Designing an antibody against a BlaI/MecI/CopY family regulator

How does an antibody grip a surface that is mostly polar? This site on a bacterial BlaI/MecI/CopY family transcriptional regulator mixes both kinds of charge with hydrogen-bonding side chains and a few hydrophobic ones, so a binder must compensate for the water it displaces. All structures and binding outcomes here are computational estimates, and none has been measured.

Target: MKRLTAKEEEIMGWFWQKGPLFVKELLEYYEEPKPHFNTLSTIVRGLEEKSFLAHKNFGNSYQYYAVLTEKEYSNGTLKNVIAKYFNNSYLGVVSTLIKEEDISVDDLRKLIDDVEQGNRK

Starting Fv: VH: QVHLQQSGAELLRPGTSVKMSCKASGYTFTSYGIGWTKQRPGHGLEWIGDIDPNNGYINYNEKFKGKATLTADKSSSTAYMQFSSLTSEDSAIYYCARLPYDLTKPNGIDYWGQGTSVTVSS VL: DIILTQDELSNPVTSGESVSISCRSSKSLEILEDLSVLNWFLQRPGQSPQLLIYLASRRASGVSDRFSGSGSGTDFTLEISRVKAEDVGVYYCQQLYTAPITFGGGTKLEIK

A model of the two together, with the target as the first chain:
């Protein structure tokens, strides 16, 4: 999975939130100073070339939509971080979060209980 | 053969209006933007604004808001620029140019009209 | 608005020499990695502008390989090797990163 630049992630975020968009409609979500329409169109076409977006034809205009979901992208990004910085140790990530006090032991107990209750069916 | 044909030279009095045209041929008019540029002797190139003929969206240079009005007519494949309240500072050559929606494709950027000379005299 | 600043050339250039023309942007023009929205045009006397370089470094179709563009972000350079009489004119940089489109003030090339 190719990593997106910050500008590309911002654009994908709008498609994930709003669904299908024409570039004109996407431009309306930008604050001033807005990108020029043709520059935004160029980036959107690049995301289609990378297979993050596809389009439908509406006469002389393209309506773009996301083909890669936010969950799919997020999962790929998380796996890359875990592979690179945690040597593929998912429990190492959990251990780090406990040490940094981002997750309590009580939170983990609740999660384990929820999983165990889901599995009893 | 992409071509942008601009209307002829204009000699006008101060305080009047002018509407100049840019007729496109050789391509699908609504698939590209049209931009307008002013050039006075010794003043370089000033972008006035651009219009998307497909949906009518316009980007104006703030300097020209209230002065210039951009329109496009899909049925005649023609873009227009109107200037109001003419002064001697509006005496210039005005160019139209095609703007591509994919800037990685150079063939859209390189098409300019021949220019319209506007002279405002008392 | 994005301001593009071009320096003047101090003196006319001798035919056959190389020359560099600079363009500096008040904001980064980079839209993607190694992709900056800056164009270079030549306007010869009495003519419409002609595209030389697009996206900072890509030569337009039919433009001599004596012209090359470089730079990214905020600092850009147009290089002209073996300057010829036909290169006389004014060179403009242009950005399309934000609306409105803006041009540099121009750099006049003269041969002596």
């Amino acid at each position: 999975m190719k990593r997106l630049t910050a500008k590309e992630e911002e654009i994908m975020g709008w498609f994930w939130q709003k669904g299908p968009l024409f570039v004109k409609e996407l431009l309306e979500y930008y604050e001033e100073p807005k990108p020029h329409f043709n520059t935004l169109s160029t980036i959107v076409r690049g995301l289609e070339e990378k297979s993050f977006l596809a389009h439908k034809n509406f006469g002389n205009s393209y309506q773009y939509y996301a083909v890669l979901t936010e969950k799919e992208y997020s999962n790929g990004t998380l796996k890359n971080v875990i592979a690179k910085y945690f040597n593929n140790s998912y429990l190492g990530v959990v251990s780090t979060l406990i040490k940094e006090e981002d997750i309590s032991v009580d939170d983990l107990r609740k999660l384990i209980d929820d999983v165990e209750q889901g599995n009893r069916k | 053969q992409v071509h942008l044909q601009q209307s002829g030279a204009e000699l006008l009095r101060p305080g009047t209006s002018v509407k100049m045209s840019c007729k496109a041929s050789g391509y699908t008019f609504t698939s590209y933007g049209i931009g307008w540029t002013k050039q006075r002797p010794g003043h370089g190139l000033e972008w006035i604004g651009d219009i998307d003929p497909n949906n009518g969206y316009i980007n104006y240079n703030e300097k020209f808001k209230g002065k210039a009005t951009l329109t496009a007519d899909k049925s005649s494949s023609t873009a227009y620029m109107q200037f109001s309240s003419l002064t001697s500072e509006d005496s210039a050559i005005y160019y139209c140019a095609r703007l591509p929606y994919d800037l990685t494709k150079p063939n859209g950027i390189d098409y300019w009209g021949q220019g319209t000379s506007v002279t405002v005299s008392s | 608005d994005i301001i593009l600043t071009q320096d003047e050339l101090s003196n006319p250039v001798t035919s056959g020499e190389s020359v560099s023309i600079s363009c500096r942007s008040s904001k980064s023009l980079e839209i993607l990695e190694d992709l900056s929205v800056l164009n270079w045009f030549l306007q010869r006397p009495g003519q419409s502008p002609q595209l030389l370089i697009y996206l900072a470094s890509r030569r337009a179709s039919g433009v001599s390989d004596r012209f090359s563009g470089s730079g990214s972000g905020t600092d850009f350079t147009l290089e002209i090797s073996r300057v010829k009489a036909e290169d006389v004119g004014v060179y403009y940089c242009q950005q399309l990163y934000t609306a409105p489109i803006t041009f540099g003030g121009g750099t006049k090339l003269e041969i002596k």

Numbering is sequential along each chain. Binder residues carry VH or VL, and all others belong to the target. Each round mutates the reference, the best design so far.

1. VH Leu99 grazes His36 and Asn38, while the backbone of VH Pro100 hydrogen-bonds to Asn38. Is there any binding benefit from VH Leu99Ile with VH Pro100Thr in CDR-H3? Result: None. The pair is a large predicted liability. No reliable pose emerges. Perhaps proline's ring holds the loop in shape, but either mutation could be responsible.

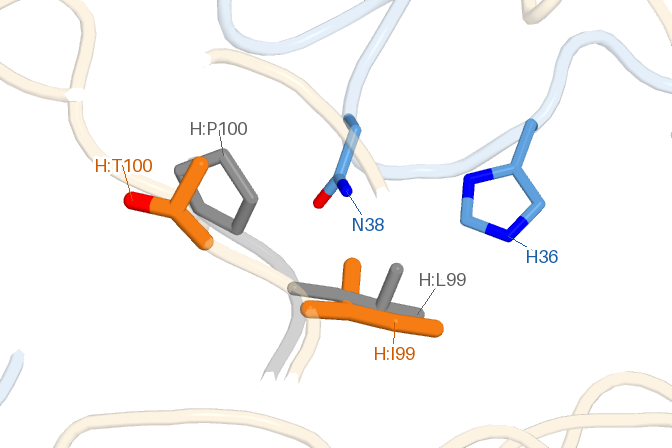
VH Leu99Ile and VH Pro100Thr beside His36 and Asn38, with old side chains gray, new ones orange and target residues blue. Here and below, any dashes link polar atoms that lie close in one sampled model; the text follows the consensus of the predictions, so the two can differ.

2. Further along CDR-H3, VH Leu103 rests against helical Asn38, Thr39 and Thr42, its backbone bonding to Thr42. VH Asp102 brushes Thr42 and Arg45, and VH Thr104 brushes Thr42. Can you tell me whether VH Asp102Tyr, VH Leu103Ile and VH Thr104Lys improve or spoil binding? Result: They are predicted to spoil it badly. The antibody cannot be placed with confidence, possibly because the loop becomes bulkier and more positive near Arg45.

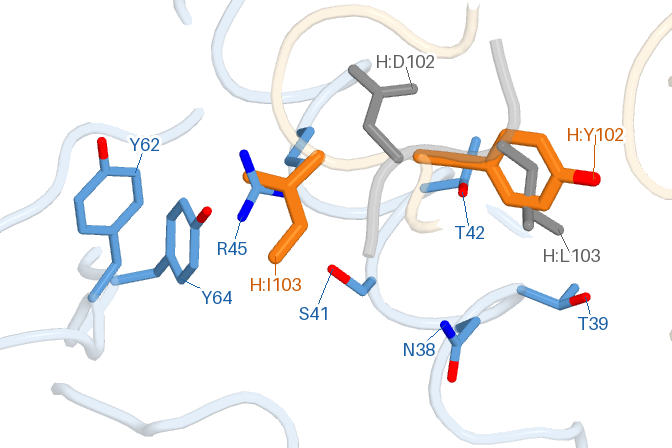
VH Leu103Ile and VH Asp102Tyr laid onto the earlier pose, near Asn38, Thr42 and Arg45.

3. In CDR-H2, VH Asn54 only skims Asn60 and Ser61. Does VH Asn54Gly compromise recognition? Result: No, predicted recognition improves, and this becomes the reference. Glycine still skims Asn60, so the contacts do not explain the gain. Its backbone freedom may ease the turn of the loop.

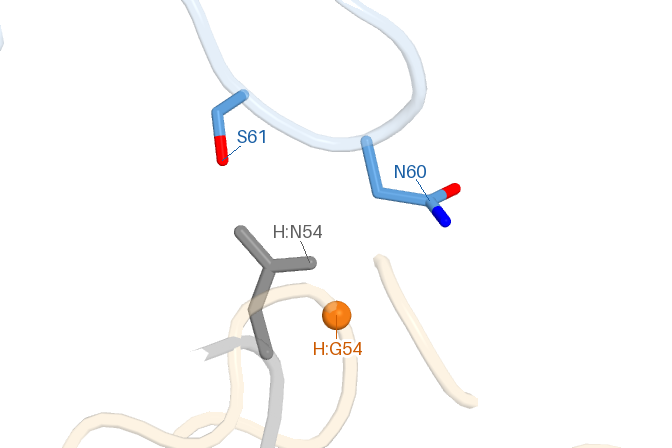
VH Asn54Gly beside Asn60 and Ser61.

4. In CDR-L3, VL Tyr97 lies against Lys7, hydrogen-bonds to it, and pairs backbone to backbone with His36. Any benefit from VL Tyr97Phe? Result: None, it is a modelled liability. The backbone bond survives and VH Asn55 gains a hydrogen bond to Ser61, but the Lys7 contacts vanish. The hydroxyl probably keeps the ring and the lysine together.

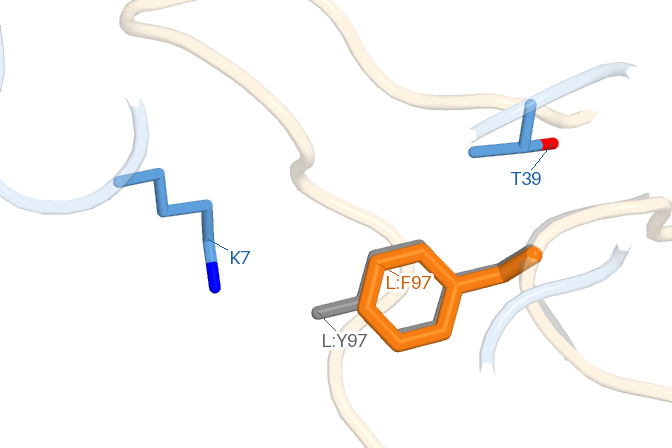
VL Tyr97Phe near Lys7 and Thr39.

5. VH Asp102 makes only glancing contact with Thr42 and Arg45. Would you expect VH Asp102Gln alone to improve or spoil binding? Result: It spoils predicted binding severely. No dependable pose remains. A short, negative side chain may suit nearby Arg45 or support the loop's shape, even with little direct contact.

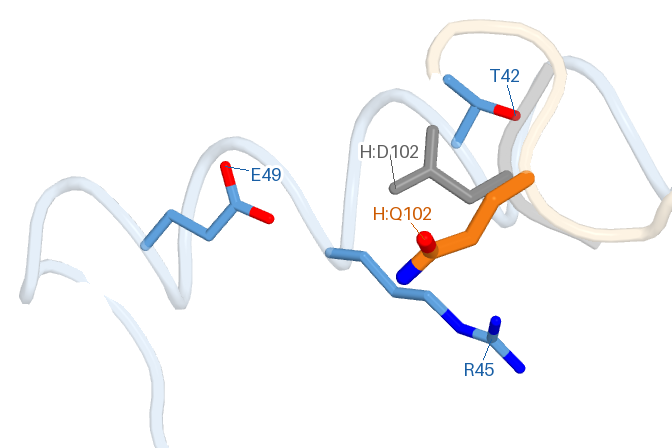
VH Asp102Gln with Thr42, Arg45 and Glu49.

6. VH Tyr101 leans on Phe37 and Asn38, its backbone bonding to Ser41 and Thr42. VL Ala99 pairs with the Lys34 backbone, and VL Ile101 meets His36. Do VH Tyr101Glu, VL Ala99Asn and VL Ile101Val compromise recognition? Result: No, computed recognition improves, and all three are carried forward. The glutamate keeps the Ser41 bond and forms a salt bridge with Arg45. The asparagine keeps the Lys34 bond, and it, the valine and VL Leu96 all lie against His36, while VL Glu30 loses its backbone bond to Lys7. Charge pairing or a closer fit around His36 could contribute, but neither is isolated.

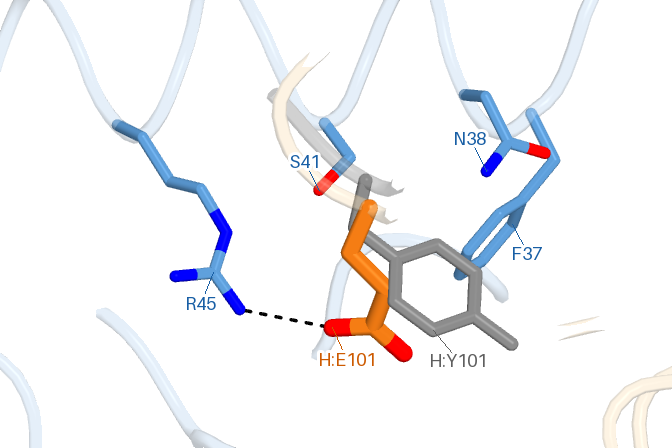
VH Tyr101Glu among Phe37, Asn38, Ser41 and Arg45.

7. VH Asp102 now rests on Arg45, close to the similarly negative Glu49. VL Leu32 contacts Glu8, while VL Leu96 meets His36 and bonds through its backbone to Thr39. Is anything gained by VH Asp102Ala, VL Leu32Arg and VL Leu96Gln? Result: No, they are a large predicted liability. The alanine contacts Ser41, the arginine merely grazes the Glu8 region, and the glutamine preserves its predecessor's contacts. VH Thr30 releases Asn60, and VH Asn55 loses its backbone bond to Lys24. Given round 5, removing the aspartate is a likely contributor.

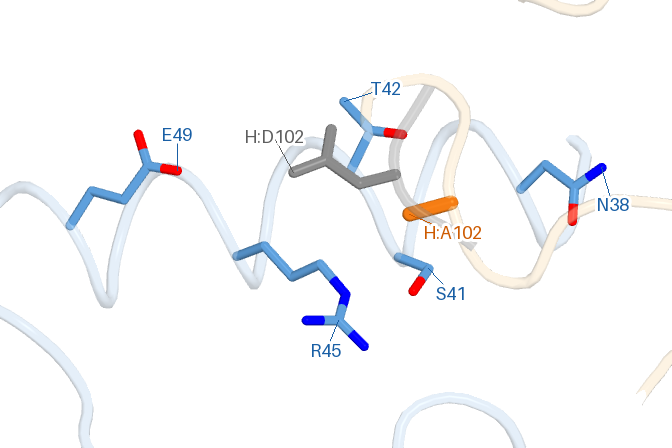
VH Asp102Ala near Ser41, Arg45 and Glu49.

8. VH Asp52 lightly touches Phe37, and the VH Asn55 backbone bonds to Lys24. Can you say whether VH Asp52Glu with VH Asn55Arg helps or harms binding? Result: The pair is expected to harm it. The glutamate stays marginal. The arginine reaches Ser61 and the Asn60 backbone but brings positive charge near Arg45. VH Glu101 gains packing with Arg45, while VH Thr30 loses Asn60. Repulsion and lost contacts plausibly outweigh the additions.

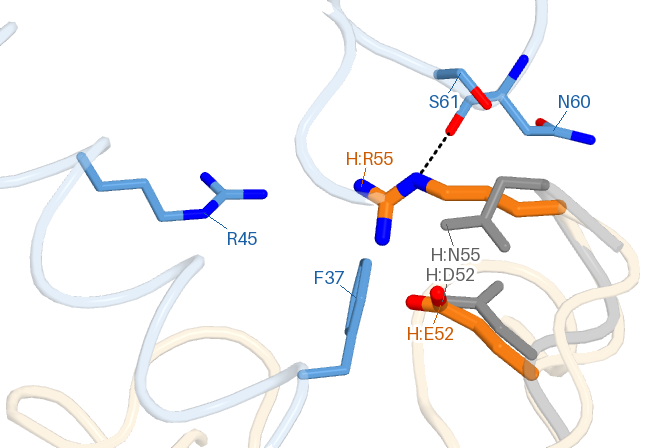
VH Asn55Arg and VH Asp52Glu with Phe37, Arg45, Asn60 and Ser61.

9. VH Asn59 brushes His36, while VL Asn99 lies against it and bonds to the Lys34 backbone. Do VH Asn59His and VL Asn99Pro compromise recognition? Result: Yes, modelled recognition is compromised. The pose shifts, with the histidine bonding to the Lys34 backbone, the proline meeting Pro35, and both contacting His36. VH Tyr57 gains Glu32, but the VH Thr30 and VH Asn55 bonds are lost. Proline has no backbone NH to donate, which may help explain the rearrangement.

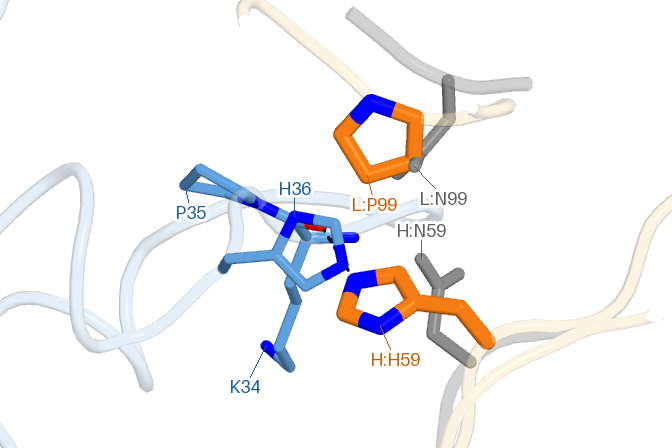
VL Asn99Pro and VH Asn59His beside Lys34, Pro35 and His36, with the old binder laid onto the new pose.

10. VH Glu101 has a salt bridge with Arg45 and a backbone bond to Ser41. Any benefit from VH Glu101Val? Result: No predicted benefit and no harm, so glutamate stays. Valine keeps the backbone bond and nestles against Arg45, while VH Leu99 settles onto Asn38. Packing can apparently stand in for the salt bridge.

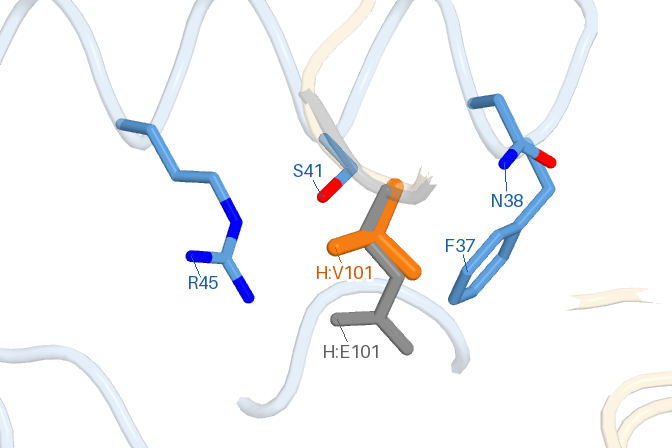
VH Glu101Val among Phe37, Asn38, Ser41 and Arg45.

11. VH Tyr57 covers Lys24, Leu27 and Phe37, and VH Leu103 fits against Asn38, Thr39 and Thr42. Would VH Tyr57Leu with VH Leu103Tyr improve or spoil binding? Result: The exchange is computed to spoil it greatly. There is no convincing pose. Leucine may be too small for the first patch, or tyrosine too large for the second.

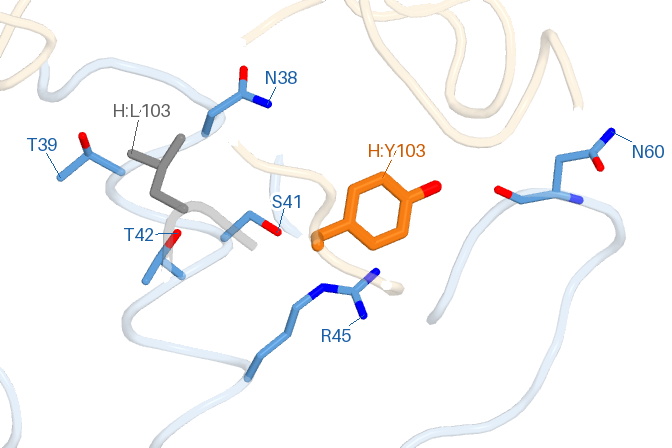
VH Leu103Tyr laid onto the earlier pose, near Asn38, Thr39 and Thr42.

12. VH Asn55 bonds through its backbone to Lys24, and VL Asn99 engages Lys34 and His36. Does recognition suffer with VH Asn55Asp and VL Asn99Val? Result: Yes, it is predicted to suffer. The valine retains the old contacts, and both VH Asp55 and VH Asp52 form salt bridges with Lys24. Yet VH Thr30 loses Asn60 and VH Tyr57 loses Leu27, suggesting that the charge pairing comes at the expense of nearby fit.

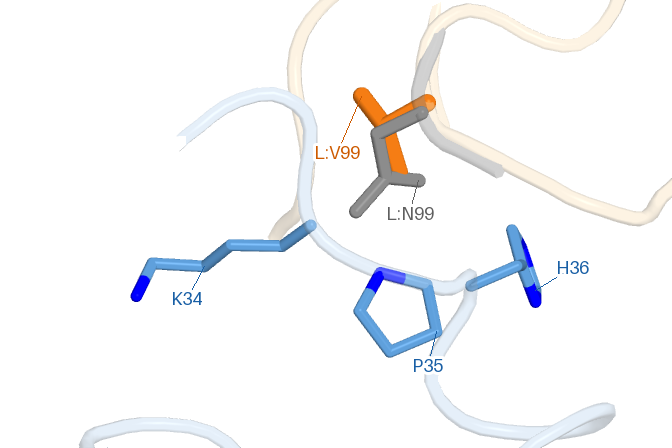
VL Asn99Val beside Lys34, Pro35 and His36.

13. VH Gly54 skims Asn60 and Ser61, VH Glu101 engages Ser41 and Arg45, and VH Asp102 rests on Arg45. Any benefit from VH Gly54Lys, VH Glu101Asn and VH Asp102Asn? Result: None, they are a large computed liability. The lysine contacts Asn60 and VH Asn102 stays on Arg45, but VH Asn101 hardly reaches the helix. The VH Thr30 and VH Asn55 bonds also disappear. Neutralizing both acids near Arg45 may be costly, as may losing the glycine.

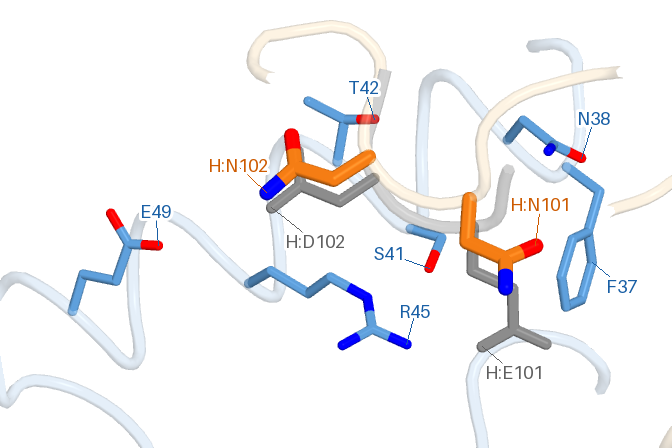
VH Glu101Asn and VH Asp102Asn near Ser41, Arg45 and Glu49.

14. VH Asp52 grazes Phe37, and VL Pro100 has no lasting target contact. Can you tell me whether VH Asp52Asn with VL Pro100Ser improves or spoils binding? Result: The pair is predicted to improve it, and both are kept. Neither residue gains a contact. Instead, VH Asp50 settles against His36, VH Glu101 against Phe37 and VL Thr98 against Pro33, while VL Val101 leaves His36. The benefit seems indirect and could come from either mutation.

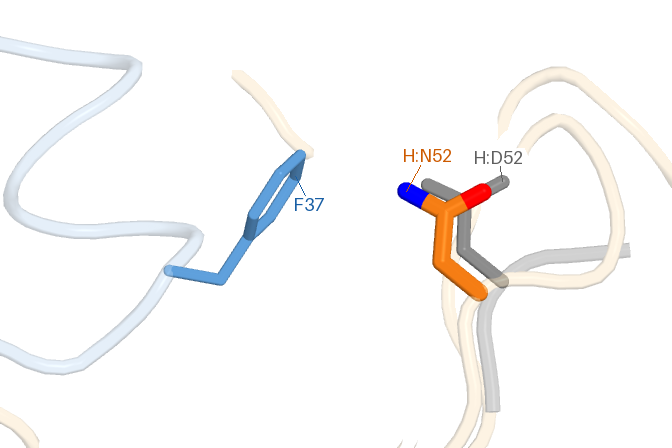
VH Asp52Asn beside Phe37.

The best design carries VH Asp52Asn, VH Asn54Gly, VH Tyr101Glu, VL Ala99Asn, VL Pro100Ser and VL Ile101Val. Its predicted binding is far better than at the start, with moderate confidence in the modelled interface.

Final Fv: VH: QVHLQQSGAELLRPGTSVKMSCKASGYTFTSYGIGWTKQRPGHGLEWIGDINPGNGYINYNEKFKGKATLTADKSSSTAYMQFSSLTSEDSAIYYCARLPEDLTKPNGIDYWGQGTSVTVSS VL: DIILTQDELSNPVTSGESVSISCRSSKSLEILEDLSVLNWFLQRPGQSPQLLIYLASRRASGVSDRFSGSGSGTDFTLEISRVKAEDVGVYYCQQLYTNSVTFGGGTKLEIK

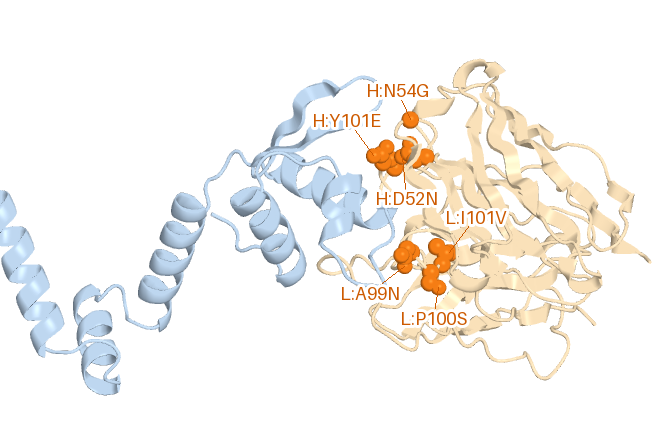
The final complex, with the target pale blue, the binder pale orange and side chains that differ from the start as orange spheres.

What, then, does this target want? Along the helix from Phe37 to Arg45, the predictions favor a CDR-H3 that keeps the backbone bonds of VH Pro100 and VH Leu103, the leucine's packing, and the short acid VH Asp102. VH position 101 can meet Arg45 with either glutamate or valine. Around His36, they favor hydrogen bonds from VH Asp50 and the CDR-L3 backbone, with VL Asn99 reaching Glu32 and Lys34 and the VL Tyr97 hydroxyl holding Lys7. At the edges, aromatic VH Tyr57 covers Lys24, Leu27 and Phe37, aliphatic VL Ile31 and VL Leu32 meet Ile43 and Glu8, and glycine suits VH position 54.

The predictions argue against replacing VH Asp102 or removing the VL Tyr97 hydroxyl. Combined mutations also caution against adding positive charge near Arg45, or gaining new contacts while giving up the hydrogen bond between VH Thr30 and Asn60.